# Fitting a minibinder to an archaeal dUTPase

How does a small helical protein grip a surface that mixes oily rings with polar loops? Rings are best covered by other nonpolar groups, while polar atoms need hydrogen-bond partners to replace the water they lose. Deoxyuridine 5'-triphosphate nucleotidohydrolase (dUTPase) from a Thermoprotei archaeon poses both problems at one site, where a strand bearing tryptophan and phenylalanine runs between loops containing asparagine, serine and proline.

Target sequence: MILSKQEILEMIKSEPPLVKDFIDLEIQLQPAGIDLTLRQVFNIKDKGQLDFTNDERIIPKREKLTFNSQGWVFLPPGEYLVQYNEIIQLPLNIAALGKPRSSLLRMGATVFSAVWDPGYKGRGFGLLVVFNKHGISLKKNSRILQLSFLKLSTKAREGYKGLYLGEGLLQR

Starting binder, 65 residues: GRREEARAFFRLIAKNGDAEFAKQMEKQLEGYKSDEEKLKIVAEFVKPGYKNTPELQELVKKYPV

Predicted starting complex, target first:
């Protein structure tokens, strides 16, 4: 079951809140999700490596891109890592899925998101891909991803314990 | 030429407090083949009220935001 707008709002008011550091809930809340906003954009540097156990996993370094004084960044065709402003705190009975906003798709770009596991806490990341040969411009705090929340039929016994737990909470 | 005009816009952006952004954008556009396209893109980031020479003021009028 996907959480409705009212269910999301109720869980935001709960402790621990489902979502923190949103900008404006009236704009961000949708009938079946919440829009997440752009915090940072990065170039991906170096090769990556992935195996079955993650024992040989190497996550590429990233290089932060700068917004101008008006809050804009220009993004030519290519791939970028993006971080969202919102802190997501998933209880053990809730997972999340994200999809790009249609505005982003209509300008020839997308953002890919992994499954957000129960127990995850952090400022999430996505893979932004710009296919538009003319590039796109994004403003800091643009709404780029809609996140929907799914109730598990049974509660997870253990929450997310992966590498990214707590990411974005201790930003330097 | 168009290349010189684009450089003037990068310098204008840098002079107005966005030097890191200007360097970043110049590098981002190195792969573009058309100086006209580069100029159109960089001109969008020149804002009203930037301090510039009379020559740059004419360029800003030519490529409005």
């Amino acid at each position: 079951m996907i959480l409705s707008k009212q269910e999301i709002l109720e869980m935001i008011k709960s402790e621990p809140p489902l979502v923190k550091d949103f900008i404006d809930l009236e704009i961000q809340l949708q009938p079946a999700g919440i829009d997440l906003t752009l915090r940072q954009v990065f170039n991906i540097k170096d090769k990556g490596q992935l195996d079955f156990t993650n024992d040989e996993r190497i996550i590429p370094k990233r290089e932060k891109l700068t917004f101008n004084s008006q809050g804009w960044v220009f993004l030519p065709p290519g791939e970028y890592l993006v971080q969202y402003n919102e802190i997501i705190q998933l209880p053990l009975n809730i997972a999340a899925l994200g999809k790009p906003r249609s505005s982003l798709l209509r300008m020839g770009a997308t953002v890919f998101s992994a499954v957000w596991d129960p127990g995850y806490k952090g400022r999430g990341f996505g893979l932004l891909v710009v296919f538009n040969k003319h590039g796109i411009s994004l403003k800091k705090n643009s709404r780029i991803l809609q996140l929907s929340f799914l109730k598990l039929s049974t509660k997870a016994r253990e929450g997310y314990k992966g590498l990214y737990l707590g990411e974005g909470l201790l930003q330097r | 030429g168009r290349r010189e005009e684009a450089r003037a816009f990068f310098r204008l952006i840098a002079k107005n407090g966005d030097a890191e952004f200007a360097k970043q954008m110049e590098k981002q556009l190195e792969g573009y083949k058309s100086d006209e396209e580069k100029l159109k893109i960089v001109a969008e980031f020149v804002k009203p009220g930037y301090k510039n020479t009379p020559e740059l003021q004419e360029l800003v009028k030519k490529y409005p935001v």

Every structure here is a computed model of the two proteins together, and every binding outcome is a prediction, not a measurement. Each variant carries substitutions in the binder and is compared with the baseline, the best design up to that point.

## Phenylalanine 21 to proline

The binder's Phe21, in helix 2, rests against the target's loop residues Thr66 and Asn68. The bottom line on proline here is much poorer predicted binding.

The model finds no reliable placement for this variant. Proline removes the aromatic ring and cannot donate a backbone hydrogen bond, so it may harm both contact and helix.

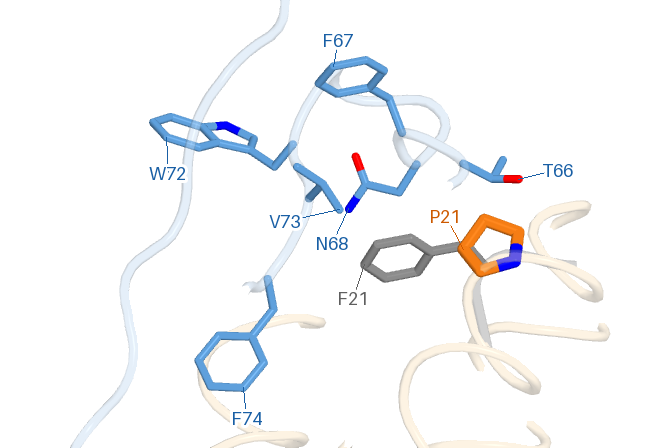
Phenylalanine 21 to proline near target Thr66, Phe67, Asn68 and Trp72 to Phe74, with the old side chain gray, the new one orange and target residues blue. The close-ups each come from a single predicted structure, whose polar contacts are dashed; only those that persist from model to model count as bonds in the text.

## Tyrosine 32 to methionine, phenylalanine 45 to leucine

Tyr32, in the loop after helix 2, lies against target Pro76, while Phe45 in helix 3 meets target Trp72 and Phe74. With both substitutions in place, the binder is predicted to fall far short of the baseline.

No convincing complex emerges. Both replacements are hydrophobic, which suggests that oiliness cannot stand in for ring shape at one or both positions.

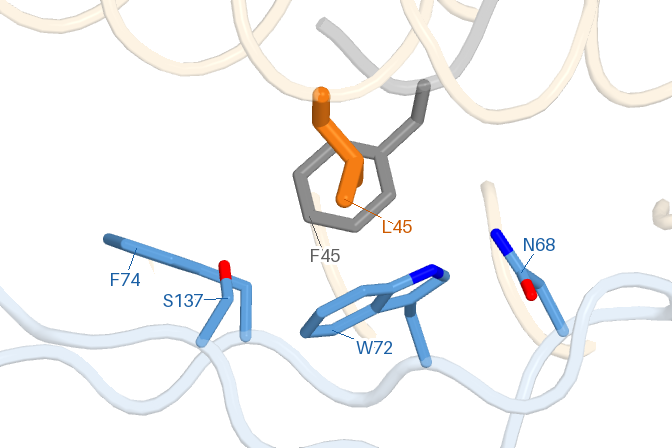
Phenylalanine 45 to leucine, with target Asn68, Trp72, Phe74 and Ser137.

## Glutamine 28 to leucine, isoleucine 41 to alanine

Gln28 in helix 2 hydrogen-bonds to the backbone of target Phe74 and touches Pro76. Ile41 in helix 3 also contacts that phenylalanine. Introducing leucine and alanine sharply lowers the predicted affinity.

The binder's position becomes uncertain. Leucine cannot make the side-chain hydrogen bond and alanine offers less surface, so either could be responsible.

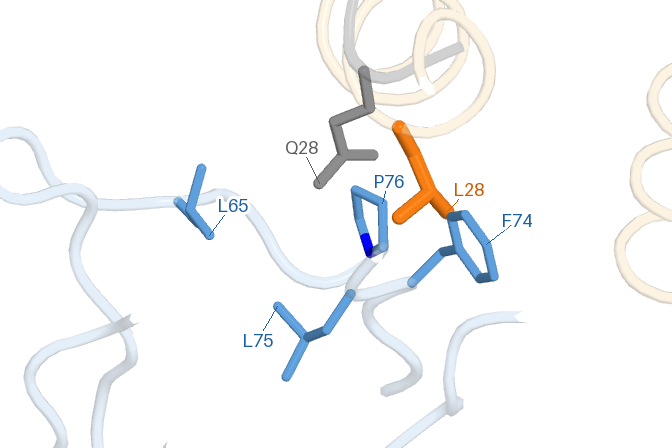
Glutamine 28 to leucine, overlaid on the earlier pose, with target Leu65, Phe74, Leu75 and Pro76.

## Tyrosine 32 to lysine, isoleucine 41 to valine

These substitutions affect the binder's contacts with target Pro76 and Phe74, respectively. This variant is one to drop, as it is expected to bind far worse.

It has no dependable docked arrangement. Lysine puts a flexible, charged chain where a ring was, and valine trims a methylene group. Either might loosen the fit.

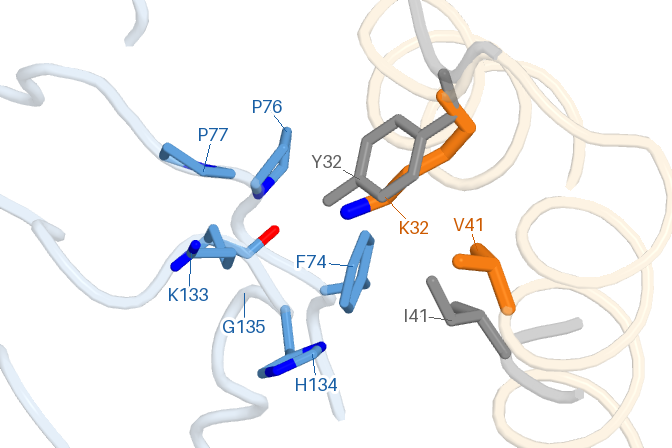
Tyrosine 32 to lysine and isoleucine 41 to valine, overlaid on the earlier pose, with target Phe74, Pro76, Pro77 and Lys133 to Gly135.

## Phenylalanine 21 to arginine, phenylalanine 45 to histidine

Phe21 covers target Thr66 and Asn68, and Phe45 covers target Trp72 and Phe74. According to the model, this pair likely diminishes binding severely.

Again the complex is poorly defined. Trading nonpolar rings for polar groups probably makes burial more costly, although the effects cannot be separated.

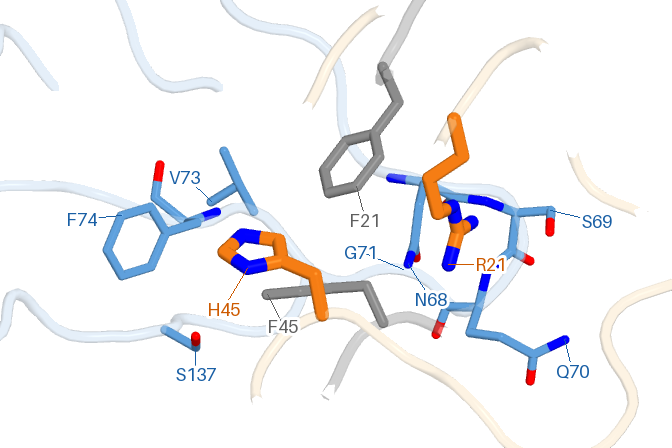
Phenylalanine 21 to arginine and phenylalanine 45 to histidine, overlaid on the earlier pose, with target Asn68 to Gly71, Val73, Phe74 and Ser137.

## Glycine 31 to tyrosine, threonine 53 to aspartate

Neither Gly31, at the end of helix 2, nor Thr53, in a later loop, has a persistent target contact. With these substitutions, predicted affinity rises, and the variant becomes the baseline.

Tyr31 lies against target Pro76 and Pro77, while Asp53 stays off the interface. The binder's Tyr32 gains a hydrogen bond to the backbone of target Lys133, and its Tyr50 gains one to Asn68. Phe21 shifts from target Thr66 to Phe67, and Lys47 leaves target Gln70. Aromatic faces pair well with proline rings, a plausible source of the gain, but this variant alone cannot assign credit.

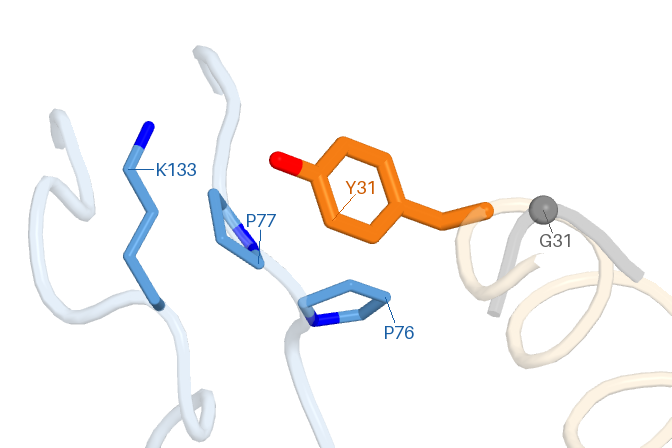
Glycine 31 to tyrosine, with target Pro76, Pro77 and Lys133.

## Phenylalanine 45 to serine

This time Phe45, the partner of target Trp72 and Phe74, changes alone. The verdict on serine is far weaker predicted binding.

Ser45 only grazes target Phe74 and Ser137, and no longer reaches Trp72. A large nonpolar ring seems necessary to cover this strand, consistent with the earlier leucine and histidine variants.

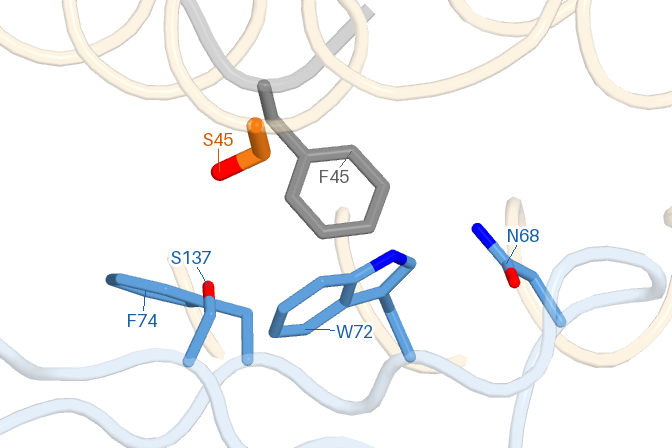
Phenylalanine 45 to serine, with target Asn68, Trp72, Phe74 and Ser137.

## Tyrosine 31 to asparagine

The recently added Tyr31 covers target Pro76 and Pro77. With asparagine in place, the binder underperforms the baseline by a wide predicted margin.

Asn31, like the original glycine, makes no lasting target contact. Since the binder still has Asp53, this supports the idea that the tyrosine ring contributed to the earlier gain.

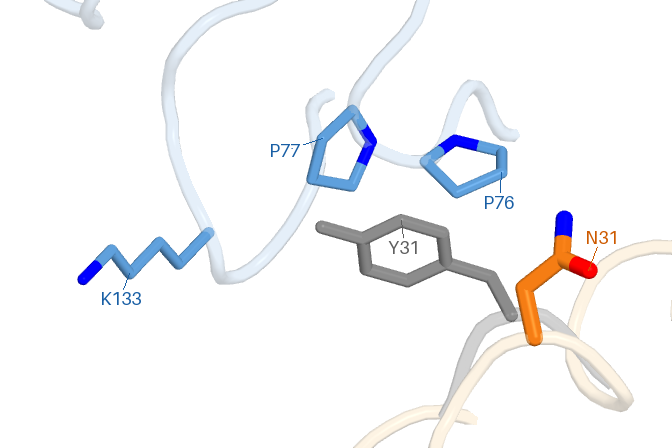
Tyrosine 31 to asparagine, with target Pro76, Pro77 and Lys133.

## Proline 48 to valine

Pro48 sits in helix 3 without consistently touching the target. Introducing valine raises the computed affinity, and this variant is the new baseline.

Val48 contacts target Trp72. Next door, the backbone of Gly49 hydrogen-bonds to target Asn68 and Tyr50 settles against the same residue, although Gln24 loses its packing on target Thr66. Valine probably helps by covering the tryptophan, and removing proline may also let the backbone adjust.

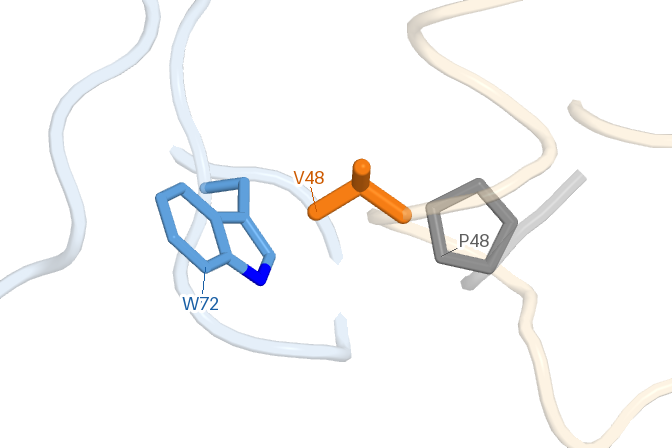
Proline 48 to valine, with target Trp72.

## Asparagine 16 to phenylalanine, tyrosine 50 to aspartate

Asn16 in helix 1 just brushes target Ser69. Tyr50 in helix 3 both leans on and hydrogen-bonds to target Asn68. This variant is set aside, with much worse predicted binding.

The model cannot place it with confidence. Aspartate lacks tyrosine's reach and flat surface, while phenylalanine might crowd the polar loop. Neither explanation is tested separately here.

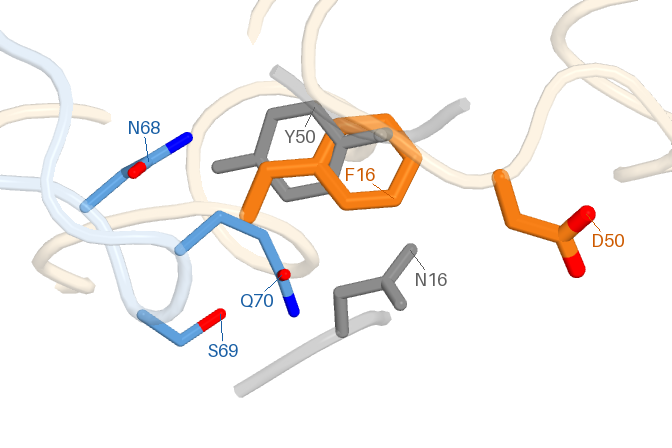
Tyrosine 50 to aspartate and asparagine 16 to phenylalanine, overlaid on the earlier pose, with target Asn68, Ser69 and Gln70.

## Glutamate 26 to leucine

Glu26 belongs to helix 2 but has no stable target contact. The model indicates that leucine likely weakens binding a great deal.

No trustworthy bound structure results, and interface contacts do not explain why. The glutamate may support the binder's own fold.

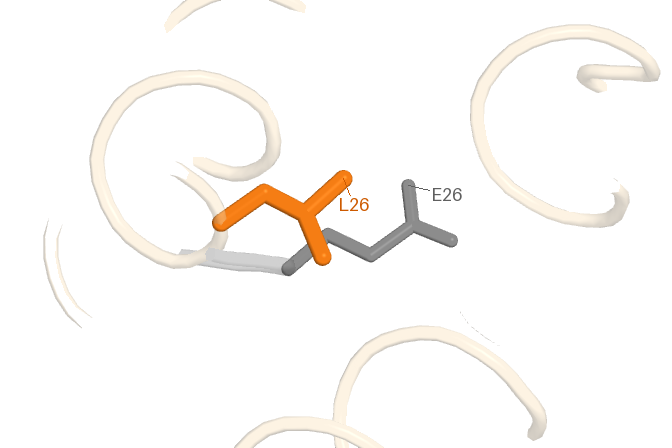
Glutamate 26 to leucine, with no target residue close enough to draw.

## Glutamine 24 to asparagine, tyrosine 32 to proline

Gln24 in helix 2 touches target Leu65 and hydrogen-bonds to Thr66, including its backbone. Tyr32 now contacts target Phe74 and Pro76 and bonds to the backbone of Lys133. When both change, predicted affinity falls steeply.

The docking is unresolved. Asparagine keeps the amide but may be too short, and proline loses the aromatic ring and hydroxyl while constraining the loop. Either could account for the fall.

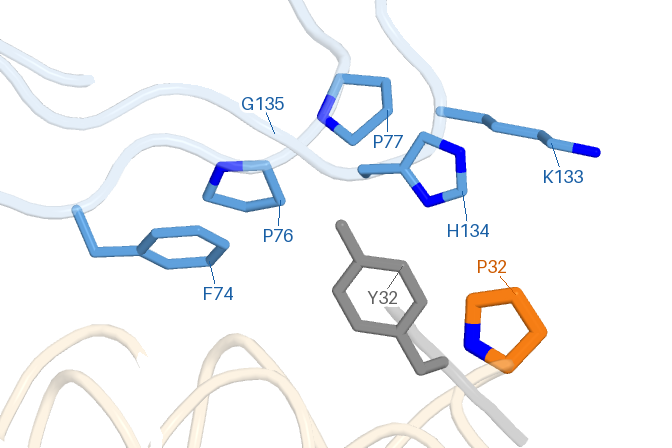
Tyrosine 32 to proline, overlaid on the earlier pose, with target Phe74, Pro76, Pro77 and Lys133 to Gly135.

## Arginine 7 to glutamine

Arg7 lies in helix 1, clear of the target. The upshot of glutamine is essentially unaffected predicted binding, so the baseline stands.

Gln7 also stays clear, and the positive charge appears dispensable.

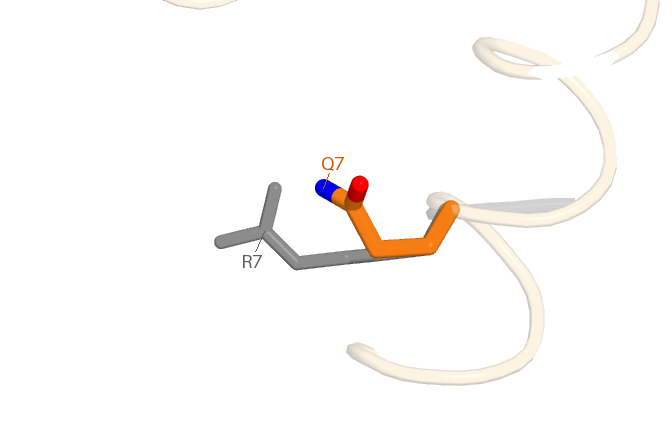
Arginine 7 to glutamine, with no target residue within drawing range.

## Lysine 61 to alanine

Lys61 in helix 4 has no regular partner on the target. With alanine in place, the binder roughly matches the baseline in the prediction, and lysine is retained.

Ala61 makes no contact either. Alanine suits helices, which probably makes the exchange easy to absorb.

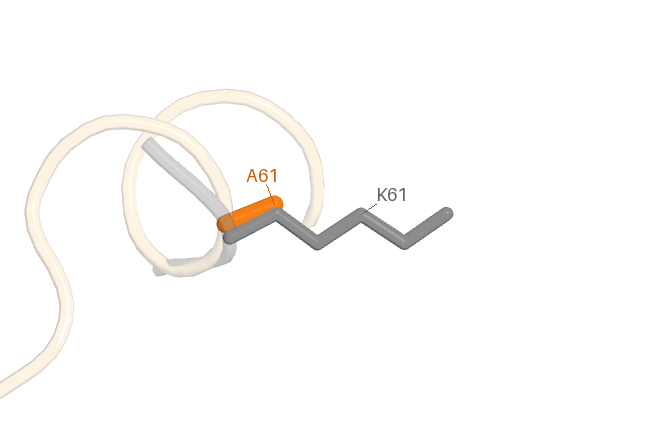
Lysine 61 to alanine, with no target residue near enough to show.

## Tyrosine 32 to histidine

Here Tyr32 alone changes, at its station beside target Phe74, Pro76 and the Lys133 backbone. Introducing histidine greatly lowers the modelled affinity.

His32 keeps none of those contacts. The binder's Tyr31 also comes away from the target prolines, and its Leu29 from Phe74. Tyrosine's size and hydroxyl seem to hold this whole corner in place, which would also fit the methionine, lysine and proline variants.

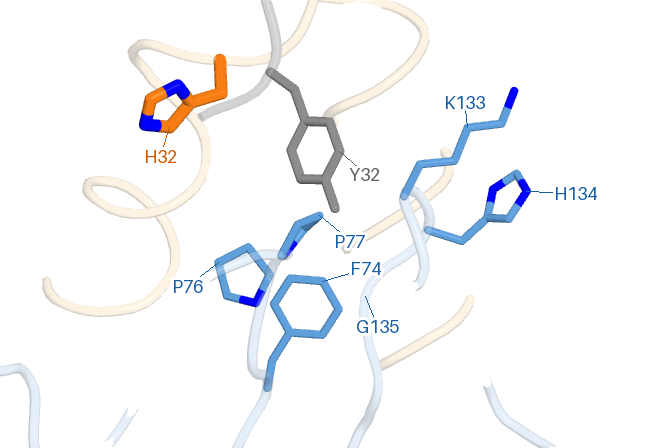
Tyrosine 32 to histidine, with target Phe74, Pro76, Pro77 and Lys133 to Gly135.

## Isoleucine 13 to methionine

Ile13 in helix 1 makes no sustained contact with the target. The methionine variant is a keeper, predicted to bind better, and becomes the baseline.

Met13 does not engage the target either. In helix 2, Glu20 gains a hydrogen bond and packing with target Thr66, and Gln24 trades a hydrogen bond to that threonine for packing. Phe21 leaves target Val73, and Leu29 leaves target Phe74. These mixed changes offer no clear explanation, though repacking inside the binder may reposition helix 2.

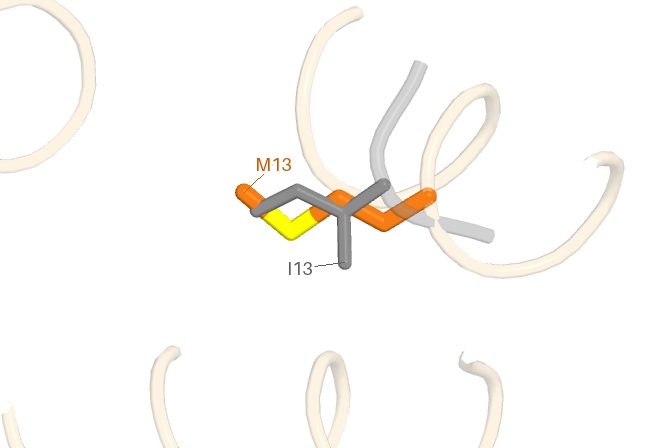
Isoleucine 13 to methionine, with no target residue close enough to draw.

## Valine 60 to alanine

Val60 sits in helix 4, off the interface. From what the model says, alanine likely has little effect on binding, and the baseline is unchanged.

Ala60 remains away from the target, so the smaller side chain apparently costs little.

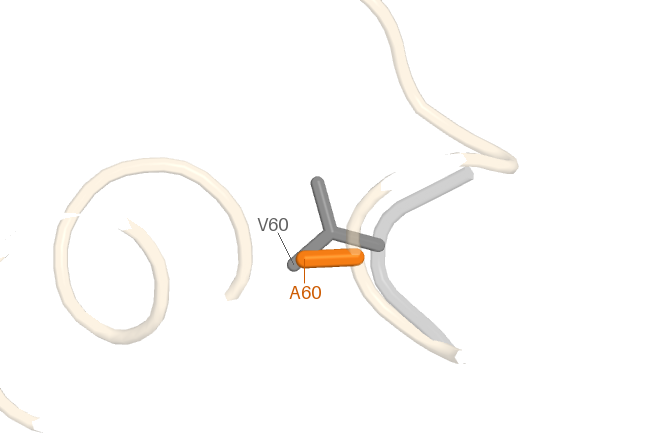
Valine 60 to alanine, with no target residue within drawing range.

## Tyrosine 50 to arginine

In the current baseline, Tyr50 rests against target Asn68. With the change to arginine, expected affinity drops sharply, so tyrosine stays.

Arg50 hydrogen-bonds to target Ser69 instead, while the binder loses backbone hydrogen bonds from Gly49 to target Asn68 and from Lys51 to target Gln70. New packing by Leu29 and Phe45 on the target strand does not make up for this. The ring probably seats this stretch against the loop in a way that neither arginine nor aspartate can.

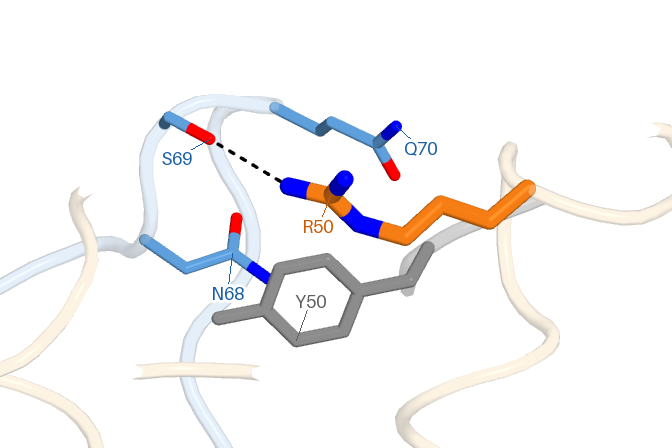
Tyrosine 50 to arginine, with target Asn68, Ser69 and Gln70.

## The resulting design

The best design overall carries isoleucine 13 to methionine, glycine 31 to tyrosine, proline 48 to valine and threonine 53 to aspartate. It is predicted to bind far better than the starting binder, with a confidently modelled interface.

Final sequence: GRREEARAFFRLMAKNGDAEFAKQMEKQLEYYKSDEEKLKIVAEFVKVGYKNDPELQELVKKYPV

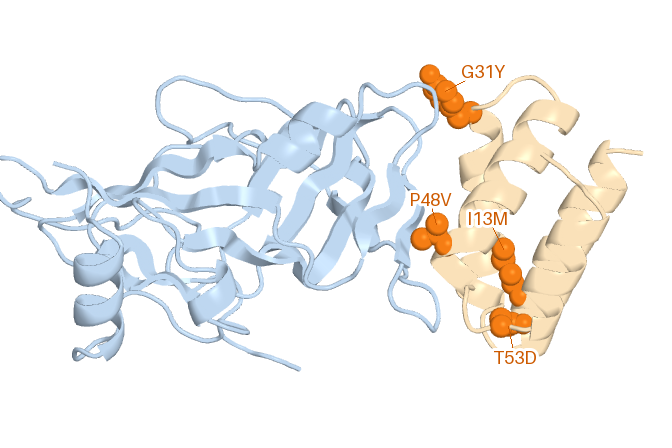
The final complex, with the target pale blue, the binder pale orange and side chains that differ from the start as orange spheres.

## What this target wants from a binder

The predictions favor nonpolar cover for the target's Trp72 and Phe74: a large ring at binder position 45, valine at 48, and support from Met25 and Ile41. They also favor tyrosines at binder positions 31 and 32, the first over target Pro76 and Pro77, the second meeting Phe74 and Pro76 while hydrogen-bonding to the backbone of Lys133 and His134.

Along the target's loop from Leu65 to Gln70, the preferred design combines the rings of Phe21 and Tyr50 with hydrogen bonds from Asp18, Glu20, Gln24 and the backbone of Gly49 and Lys51. Its Gln28 bonds to the backbone of target Phe74. The evidence for Gln24, Gln28 and Ile41 is less direct, since they change only in pairs, and Asp18, Glu20 and Met25 are untested.

The models argue against replacing the interface rings with small, charged or more polar side chains, and against proline at binder position 21. Away from the target, they tolerate the substitutions tried at 7, 60 and 61, favor methionine at 13 and disfavor leucine at 26, so a residue with no target contact is not automatically free to change.